# Nanobody design against a Bacillus cereus group phage protein

The target is a phage protein from the Bacillus cereus group, or possibly one domain of it.

Target sequence: MERQMDLREVKKKINESRVSKLQVELFNWNGDEDESGFDLMVNLLDSDGDLIKDMVVIEYKQEEEKQAQAEAKKIHKKLSEHYTWMEVKYTETHE

Starting nanobody, numbered sequentially along the chain: QVQLVESGGGLVRPGGSLRLSCAASGSKNRLSLIGWYRQAPGKQRELVARITVDDSPYYADSVKGRFTISRDNAKNAVYLQMNSLKPEDTAVYYCNAYPVFESSDSYWGQGTQVTVSS

Predicted structure:
Amino acid sequence: MERQMDLREVKKKINESRVSKLQVELFNWNGDEDESGFDLMVNLLDSDGDLIKDMVVIEYKQEEEKQAQAEAKKIHKKLSEHYTWMEVKYTETHE
Amino acid sequence: QVQLVESGGGLVRPGGSLRLSCAASGSKNRLSLIGWYRQAPGKQRELVARITVDDSPYYADSVKGRFTISRDNAKNAVYLQMNSLKPEDTAVYYCNAYPVFESSDSYWGQGTQVTVSS
């Protein structure tokens, strides 16, 4: 894995924005098999449902699927517990 | 409804350059992971490059250093600058985008042909 942001940085970006909804997304992209992997993303949306920012938090290799899923669910839980007034959706997207 | 329209394909000699464009219309403010895929005859479709709204690019190893993806939010366009083209880059290039927050179906353009030949 390669972490791009820690959770404190993620919360800072959320708090600096006019966010009304959050999405924690685990995106499985398929390039050539050697380039496949997962992006753990946090997407920030406004009250109209328009995308403010899509942040890549952690990059995982294809063989790290279980680790990626566990971390994405953990981040979703932590953000849901912190931002109780807004919808925080969890999504797994496969290319 | 979202429509993706590619342009900029054509015939070019090895070592040449092309710039592909992908224009999105409709509910474009709800799209993430806009990118380029390609498919050569007899091969599976493969990721070439993608970019987030936050301007974070990702490239397949086969194109790193030669191709550059970029986004112009004012024009609602995503570009693929292709330099140092090789015959192996010959393919139909497709634009693809994923809606945020909604279900997982992505949008595809109709494709633009790139041919690298002497």

All structures and effects here come from comparing computed interfaces, and none is measured.

## CDR1 and CDR2 along target residues 48–54

Binder R30 forms a salt bridge with target D50, hydrogen-bonds to the D48 backbone and rests against G49. Binder V53 lies against target L51 and D54, with a backbone hydrogen bond to the latter. What does R30→K/V53→D do to the starting design?

The pair is computed to be unfavorable, and no reliable binding pose emerges. Lysine may not reproduce arginine's hydrogen bonds, and aspartate may be repelled by target D54, but the two effects cannot be separated.

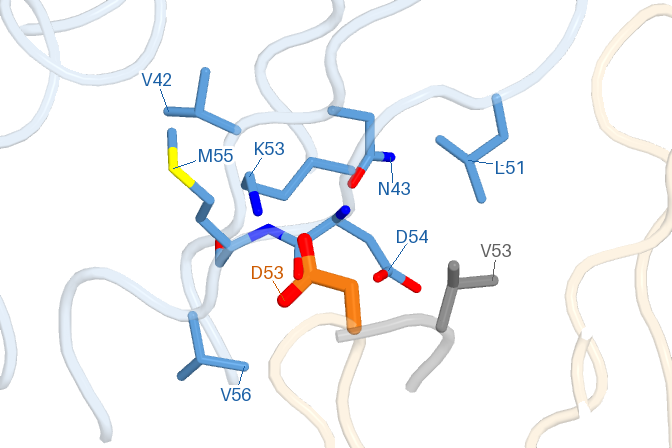
V53→D on the earlier pose near target L51, K53 and D54, with the old side chain gray, the new one orange and target residues blue. Here and below, any dashes link polar atoms that lie close in one sampled model; the text goes by what most predictions agree on, which may be fewer bonds.

What if R30→Y replaces the binder arginine that contacts target D48, G49 and D50?

The design ranks lower, and its placement becomes uncertain. Tyrosine cannot form a salt bridge, so this acidic loop probably prefers a positive partner.

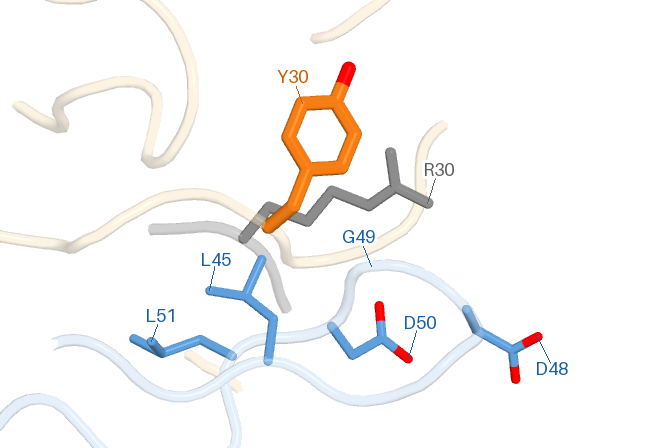
R30→Y beside target D48, G49 and D50.

How does V53→I affect the binder position that sits against target L51 and D54?

Predicted binding is essentially unchanged, so the starting design remains the running best. Isoleucine keeps those contacts and adds target K53, while binder L47 meets target W29. The extra methylene group apparently fits without contributing much.

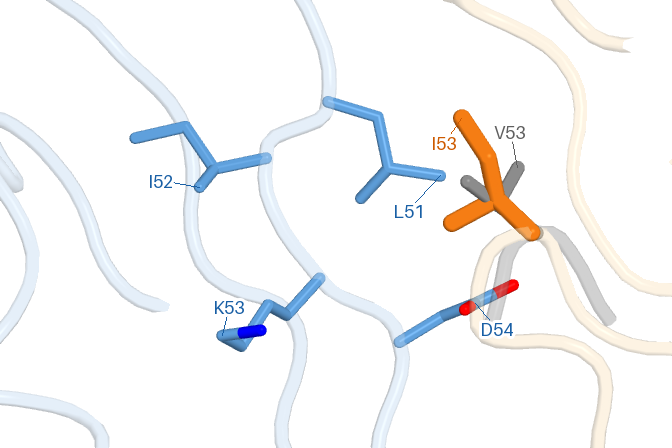
V53→I with target L51, I52, K53 and D54.

Binder V53 contacts target L51 and D54, and binder Y98 in CDR3 leans on target F27 and T93. What follows from V53→S/Y98→V?

The calculation disfavors the pair and finds no dependable pose. Both side chains shrink, so lost packing at either site could be responsible.

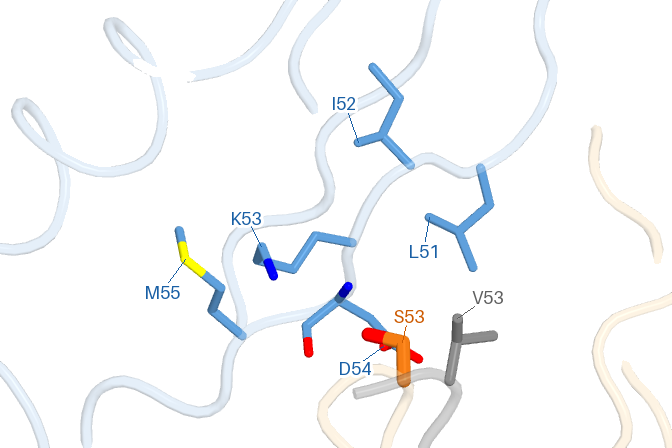
V53→S on the earlier pose, near target L51, K53 and D54.

## The CDR3 tip and the CDR2 loop

Binder F101 nestles among target K21, Q23, L45, E87 and K89, making backbone hydrogen bonds to Q23 and K89. How does F101→K fare?

Predicted binding is reduced, and the model cannot place the nanobody with confidence. The ring probably suits L45 and the hydrocarbon stems of the surrounding polar residues, whereas lysine brings a positive charge toward target K21 and K89.

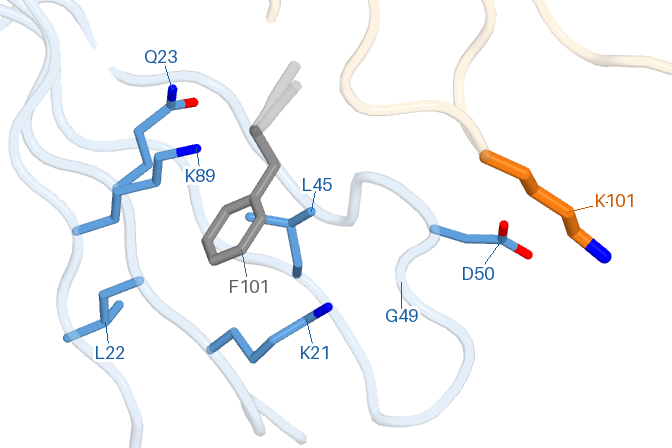
F101→K on the earlier pose, among target K21, Q23, L45 and K89.

The binder's valine at 53 touches target L51 and D54. What is the effect of V53→Y?

The modelled interface improves greatly, and this design becomes the running best. Tyrosine lies against target L51 and I52 and keeps the backbone bond to D54. Elsewhere, binder Y98 reaches target E95, binder R30 leaves G49, and binder D54 approaches the like-charged target D54. The likely benefit is the reach to I52, which neither valine nor isoleucine achieves.

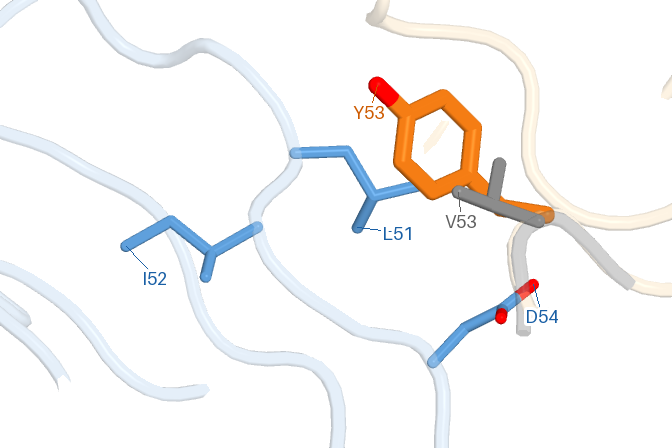
V53→Y beside target L51, I52 and D54.

Binder Y53 now covers target L51 and I52, while binder F101 still sits among target K21, Q23, L45, E87 and K89. What comes of Y53→K/F101→Q?

This design ranks far below the running best, with no trustworthy pose. Two aromatic rings give way to flexible polar chains, plausibly costing packing, though the share of each change is unknown.

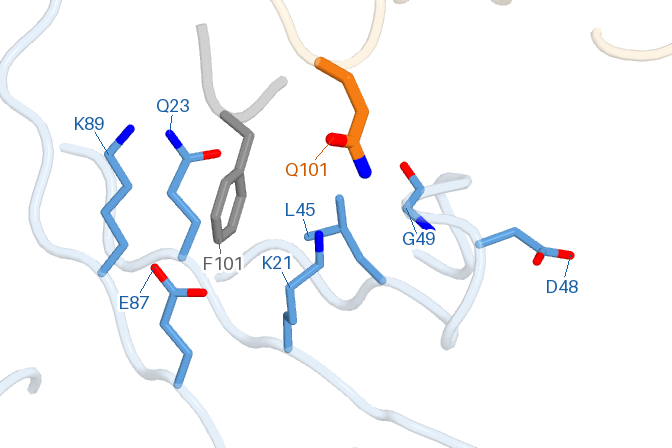
F101→Q on the earlier pose, near target K21, Q23, L45 and K89.

Binder E102 makes no persistent contact with the target. What does the charge reversal E102→K do?

It is computed to be strongly unfavorable, leaving the binding mode unresolved. Direct contacts do not explain this, although an effect on the shape or charge of CDR3 is possible.

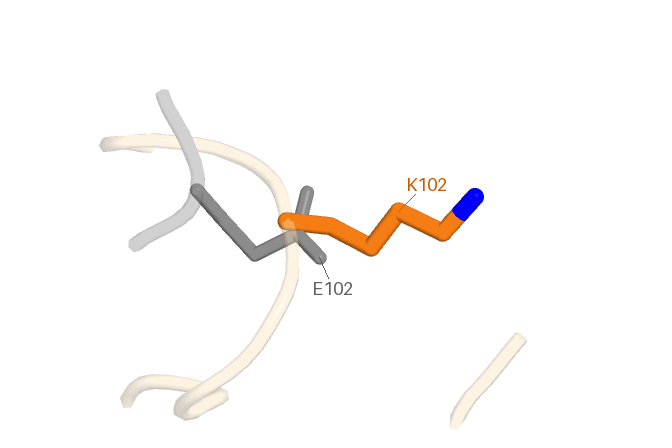
E102→K on the earlier pose, with no target residue close enough to draw.

How does Y53→L compare, given that the binder's tyrosine rests on target L51 and I52?

The modelled interface deteriorates. Leucine retains target L51 and the backbone bond to D54 but misses I52, even as binder R30 and T52 regain contact with target G49 and D54, respectively. This supports the inference that reaching I52 matters more than hydrophobicity alone.

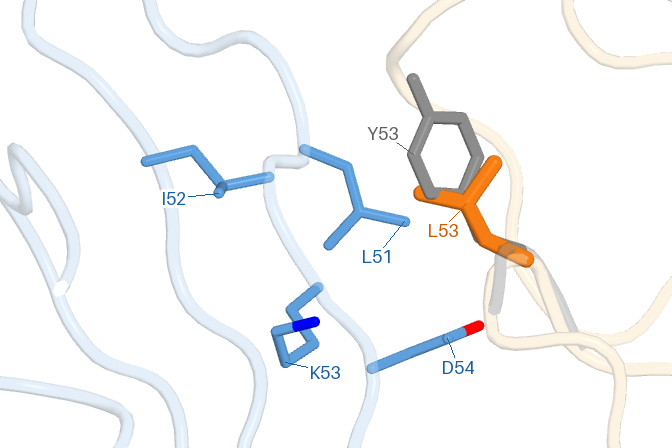
Y53→L with target L51, I52, K53 and D54.

Binder T52 only grazes target M41, D54 and V56, while binder F101 fills the site lined by target K21, Q23, L45, E87 and K89. What happens with T52→D/F101→D?

Predicted binding is sharply reduced, and no convincing arrangement is found. The new carboxylates would lie near target D54 and E87, and the ring at 101 is gone. Any of these could contribute.

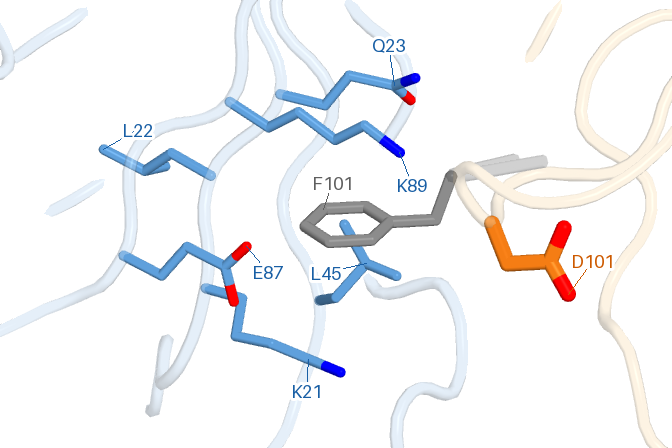
F101→D on the earlier pose, among target K21, Q23, L45, E87 and K89.

Binder V100 rests against target L51. How does the design respond to V100→I?

It ranks much lower, and the pose is no longer well defined. The contacts offer no clear explanation for so large an effect. Perhaps the space is tight, and the added bulk displaces the neighboring binder F101.

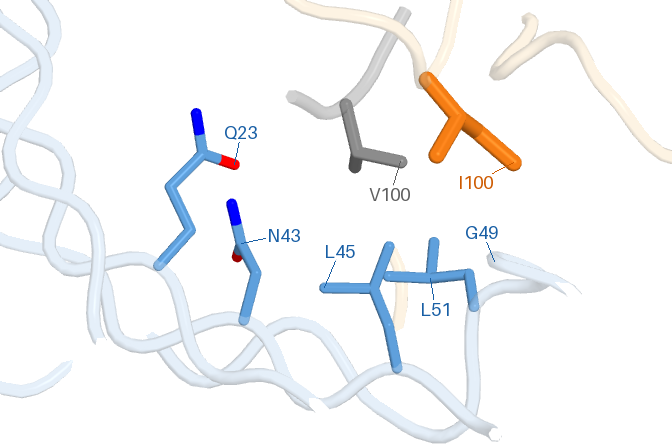
V100→I on the earlier pose, near target N43, L45 and L51.

What about T52→P, at the binder position that lightly brushes target M41, D54 and V56?

The change is disfavored by the calculation. Proline only skims target D54. Binder S32 and D54 lose their packing against target D54 and K53, respectively, and binder R50 trades its salt bridge with target D39 for one with E95. Proline's constrained backbone may shift CDR2 and disturb its neighbors.

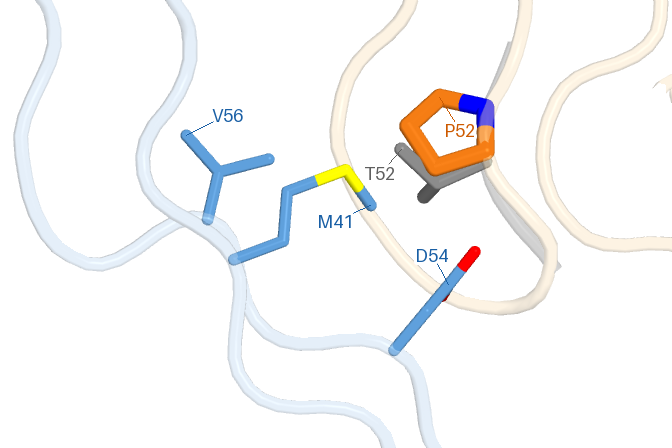
T52→P near target M41, D54 and V56.

## From the F27 face to the flanking polar residues

Binder L33 sits on target F27 and M41, and binder Y53 on target L51 and I52. What does L33→F/Y53→Q bring?

Predicted binding is improved, and both changes enter the running best. F33 keeps the old partners and adds target W29. Q53 still lies against target L51 and keeps the backbone bond to D54, while also hydrogen-bonding to the L51 and I52 backbones. The two D54 residues move apart, and binder Y98 leaves target E95. Broader aromatic packing and the new hydrogen bonds are both plausible causes, but neither change is tested alone.

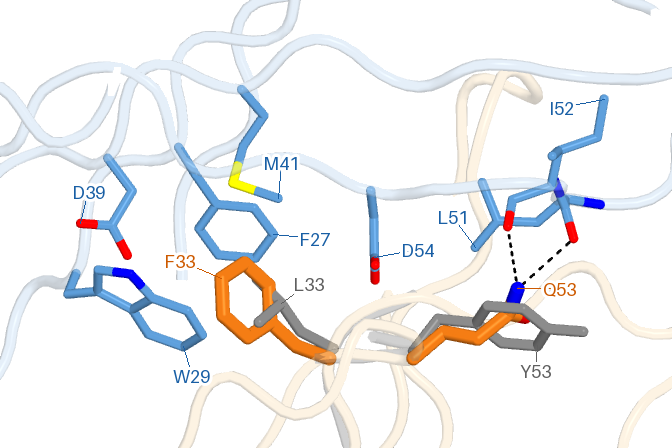
L33→F/Y53→Q with target F27, W29, M41, L51 and I52.

Binder S56 has no lasting contact with the target. What results from S56→Y?

The change is strongly favored and is carried into the running best. Tyrosine packs against target Q4, V56 and E59 and hydrogen-bonds to Q4 and E59. Binder F33 also reaches target D39, and binder L47 meets D32 and E35. In exchange, binder T52 loses its packing on target D54, and binder Q53 its bond to L51. Tyrosine probably bridges a gap that serine cannot, offering both a ring and a hydroxyl to this partly polar patch.

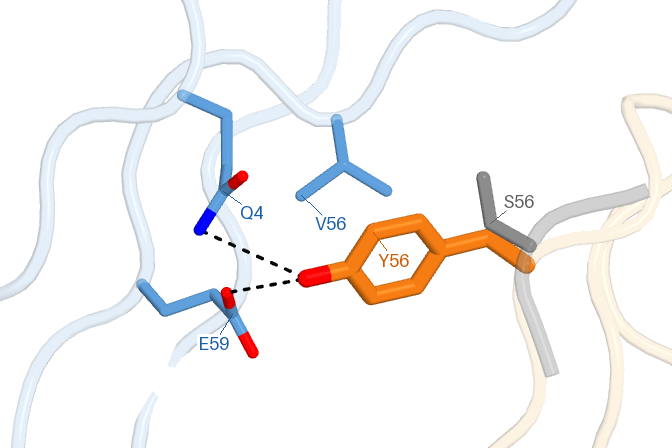
S56→Y beside target Q4, V56 and E59.

Binder Q53 touches target L51 and hydrogen-bonds to the I52 backbone, binder D54 forms a salt bridge with target K53, and both make backbone bonds to target D54. How does Q53→F/D54→E rank?

It comes out about level, so the running best stays. F53 lies against target L51, I52 and D54, and E54 preserves the salt bridge. The hydrogen bonds from binder S32 to target D54 and from binder Y56 to target Q4 disappear. Added packing may offset the lost polar contacts.

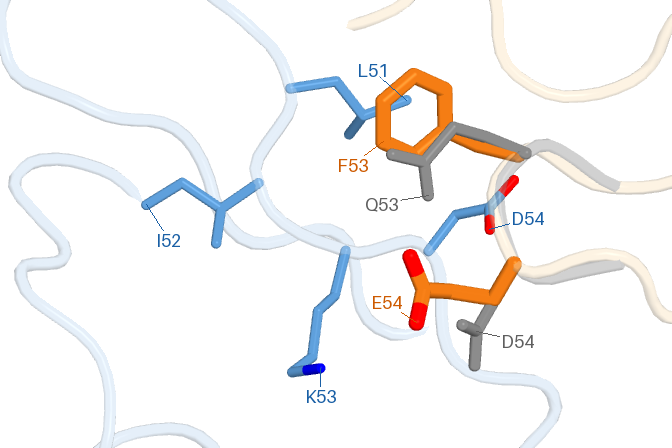
Q53→F/D54→E with target L51, I52, K53 and D54.

Binder R30 again touches target G49, bonds to the D48 backbone and pairs with D50. What is the effect of R30→E?

The calculation strongly disfavors it and settles on no clear pose. Glutamate removes the salt bridge and would put a negative charge beside target D48 and D50. As with tyrosine here, the result suggests that the loop needs what arginine supplies.

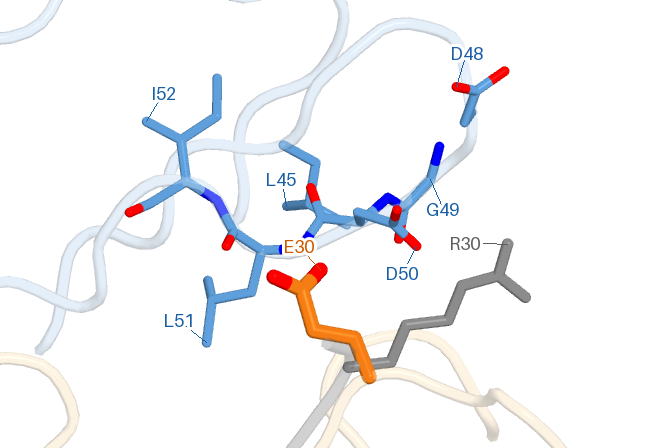
R30→E on the earlier pose, beside target D48, G49 and D50.

Binder Y58 now lies against target D39 and hydrogen-bonds to D39 and E59, while binder Y98 contacts target F27, W29 and T93. Where does Y58→F/Y98→I leave the design?

It falls far below the running best, and its docking is uncertain. Phenylalanine lacks the hydroxyl that can bond to the acids, and isoleucine lacks a ring to set against the aromatic pair. Either loss, or both, could account for the drop.

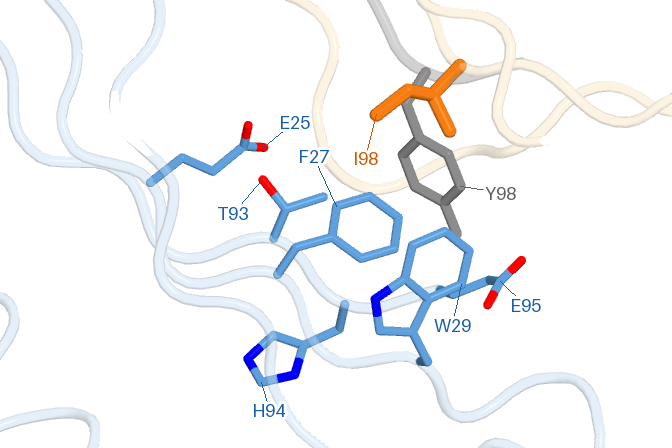
Y98→I near target F27, W29, T93 and E95.

Binder Y56 spans target Q4, V56 and E59, with hydrogen bonds to Q4 and E59. What does Y56→N do?

The modelled interface deteriorates sharply. Asparagine touches only target V56. Binder L47 leaves target D32, binder R50 gives up D32 and the E35 backbone to pair with D39, and binder E46 approaches the like-charged target D32. Like serine, asparagine appears too short to reach Q4 and E59, so polarity alone seems insufficient.

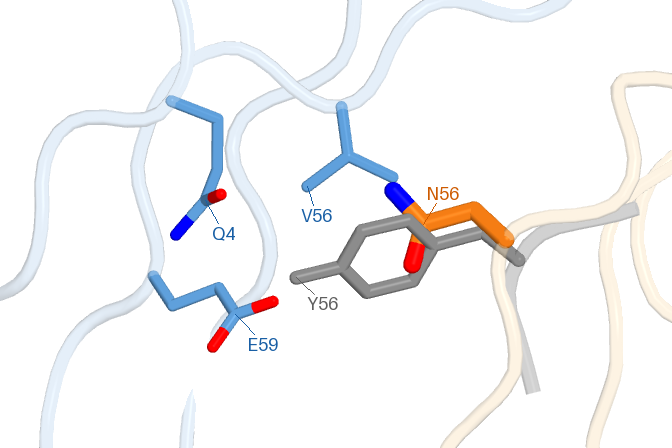
Y56→N with target Q4, V56 and E59.

Binder Y98 leans on target F27, W29 and T93. How does Y98→H compare?

It is computed to be unfavorable. Histidine keeps target F27 and hydrogen-bonds to E95 but loses W29 and T93. Binder R50 again exchanges target D32 and E35 for D39, and binder L47 leaves D32, although binder T52 and Q53 recover contacts with target D54 and L51, respectively. The smaller ring probably covers too little of this face, in keeping with the paired designs that put valine or isoleucine here.

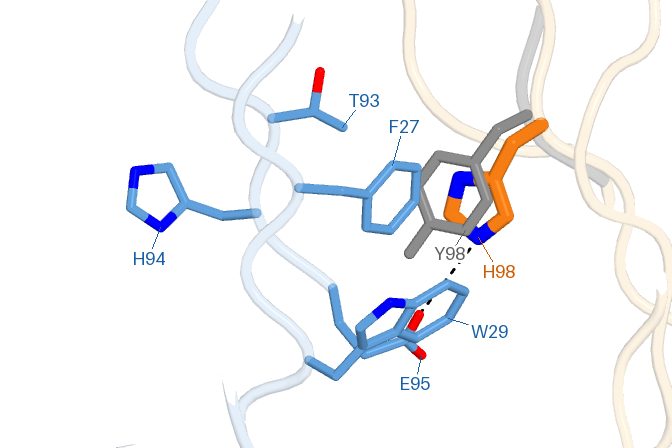
Y98→H near target F27, W29, T93 and E95.

## The whole interface

The best design overall carries L33→F/V53→Q/S56→Y. It ranks far above the starting nanobody, and its interface is predicted with confidence.

Final sequence: QVQLVESGGGLVRPGGSLRLSCAASGSKNRLSFIGWYRQAPGKQRELVARITQDDYPYYADSVKGRFTISRDNAKNAVYLQMNSLKPEDTAVYYCNAYPVFESSDSYWGQGTQVTVSS

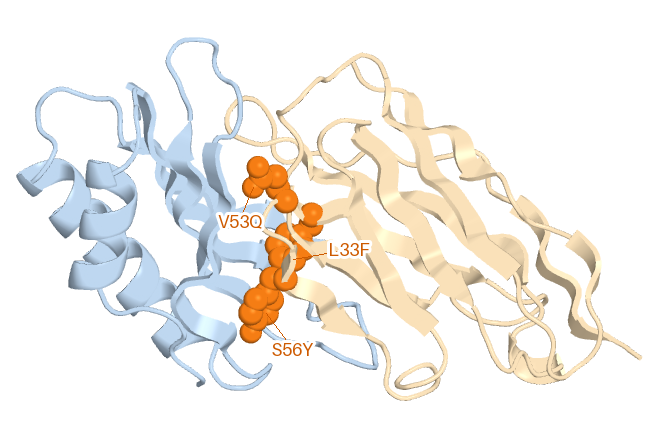
The final complex, with the target pale blue, the binder pale orange and the side chains that differ from the start as orange spheres.

The predictions favor large aromatic side chains across the target's face. Binder F101 suits the site around target Q23, L45 and K89, and Y98 covers target F27, W29 and T93. F33 fits against target F27, W29 and M41, though its individual contribution is unknown. At binder position 56, tyrosine is clearly preferred, apparently because it can both pack and hydrogen-bond at target Q4 and E59. Binder Y58 bonds to target D39 and E59, but its importance is not isolated.

Along target residues 48–54, the predictions favor arginine at binder position 30, facing D50, and a side chain at 53 that reaches I52. Tyrosine and phenylalanine reach it by packing, and glutamine through a backbone hydrogen bond. At binder position 54, either aspartate or glutamate keeps the modelled salt bridge to target K53.

The calculations argue against tyrosine or glutamate at binder position 30, proline at 52, short side chains at 56, a smaller side chain at 98, and a charged or polar replacement for F101. They also favor leaving binder V100 and E102 alone, since a conservative change at the first and a charge reversal at the second each greatly reduce predicted binding.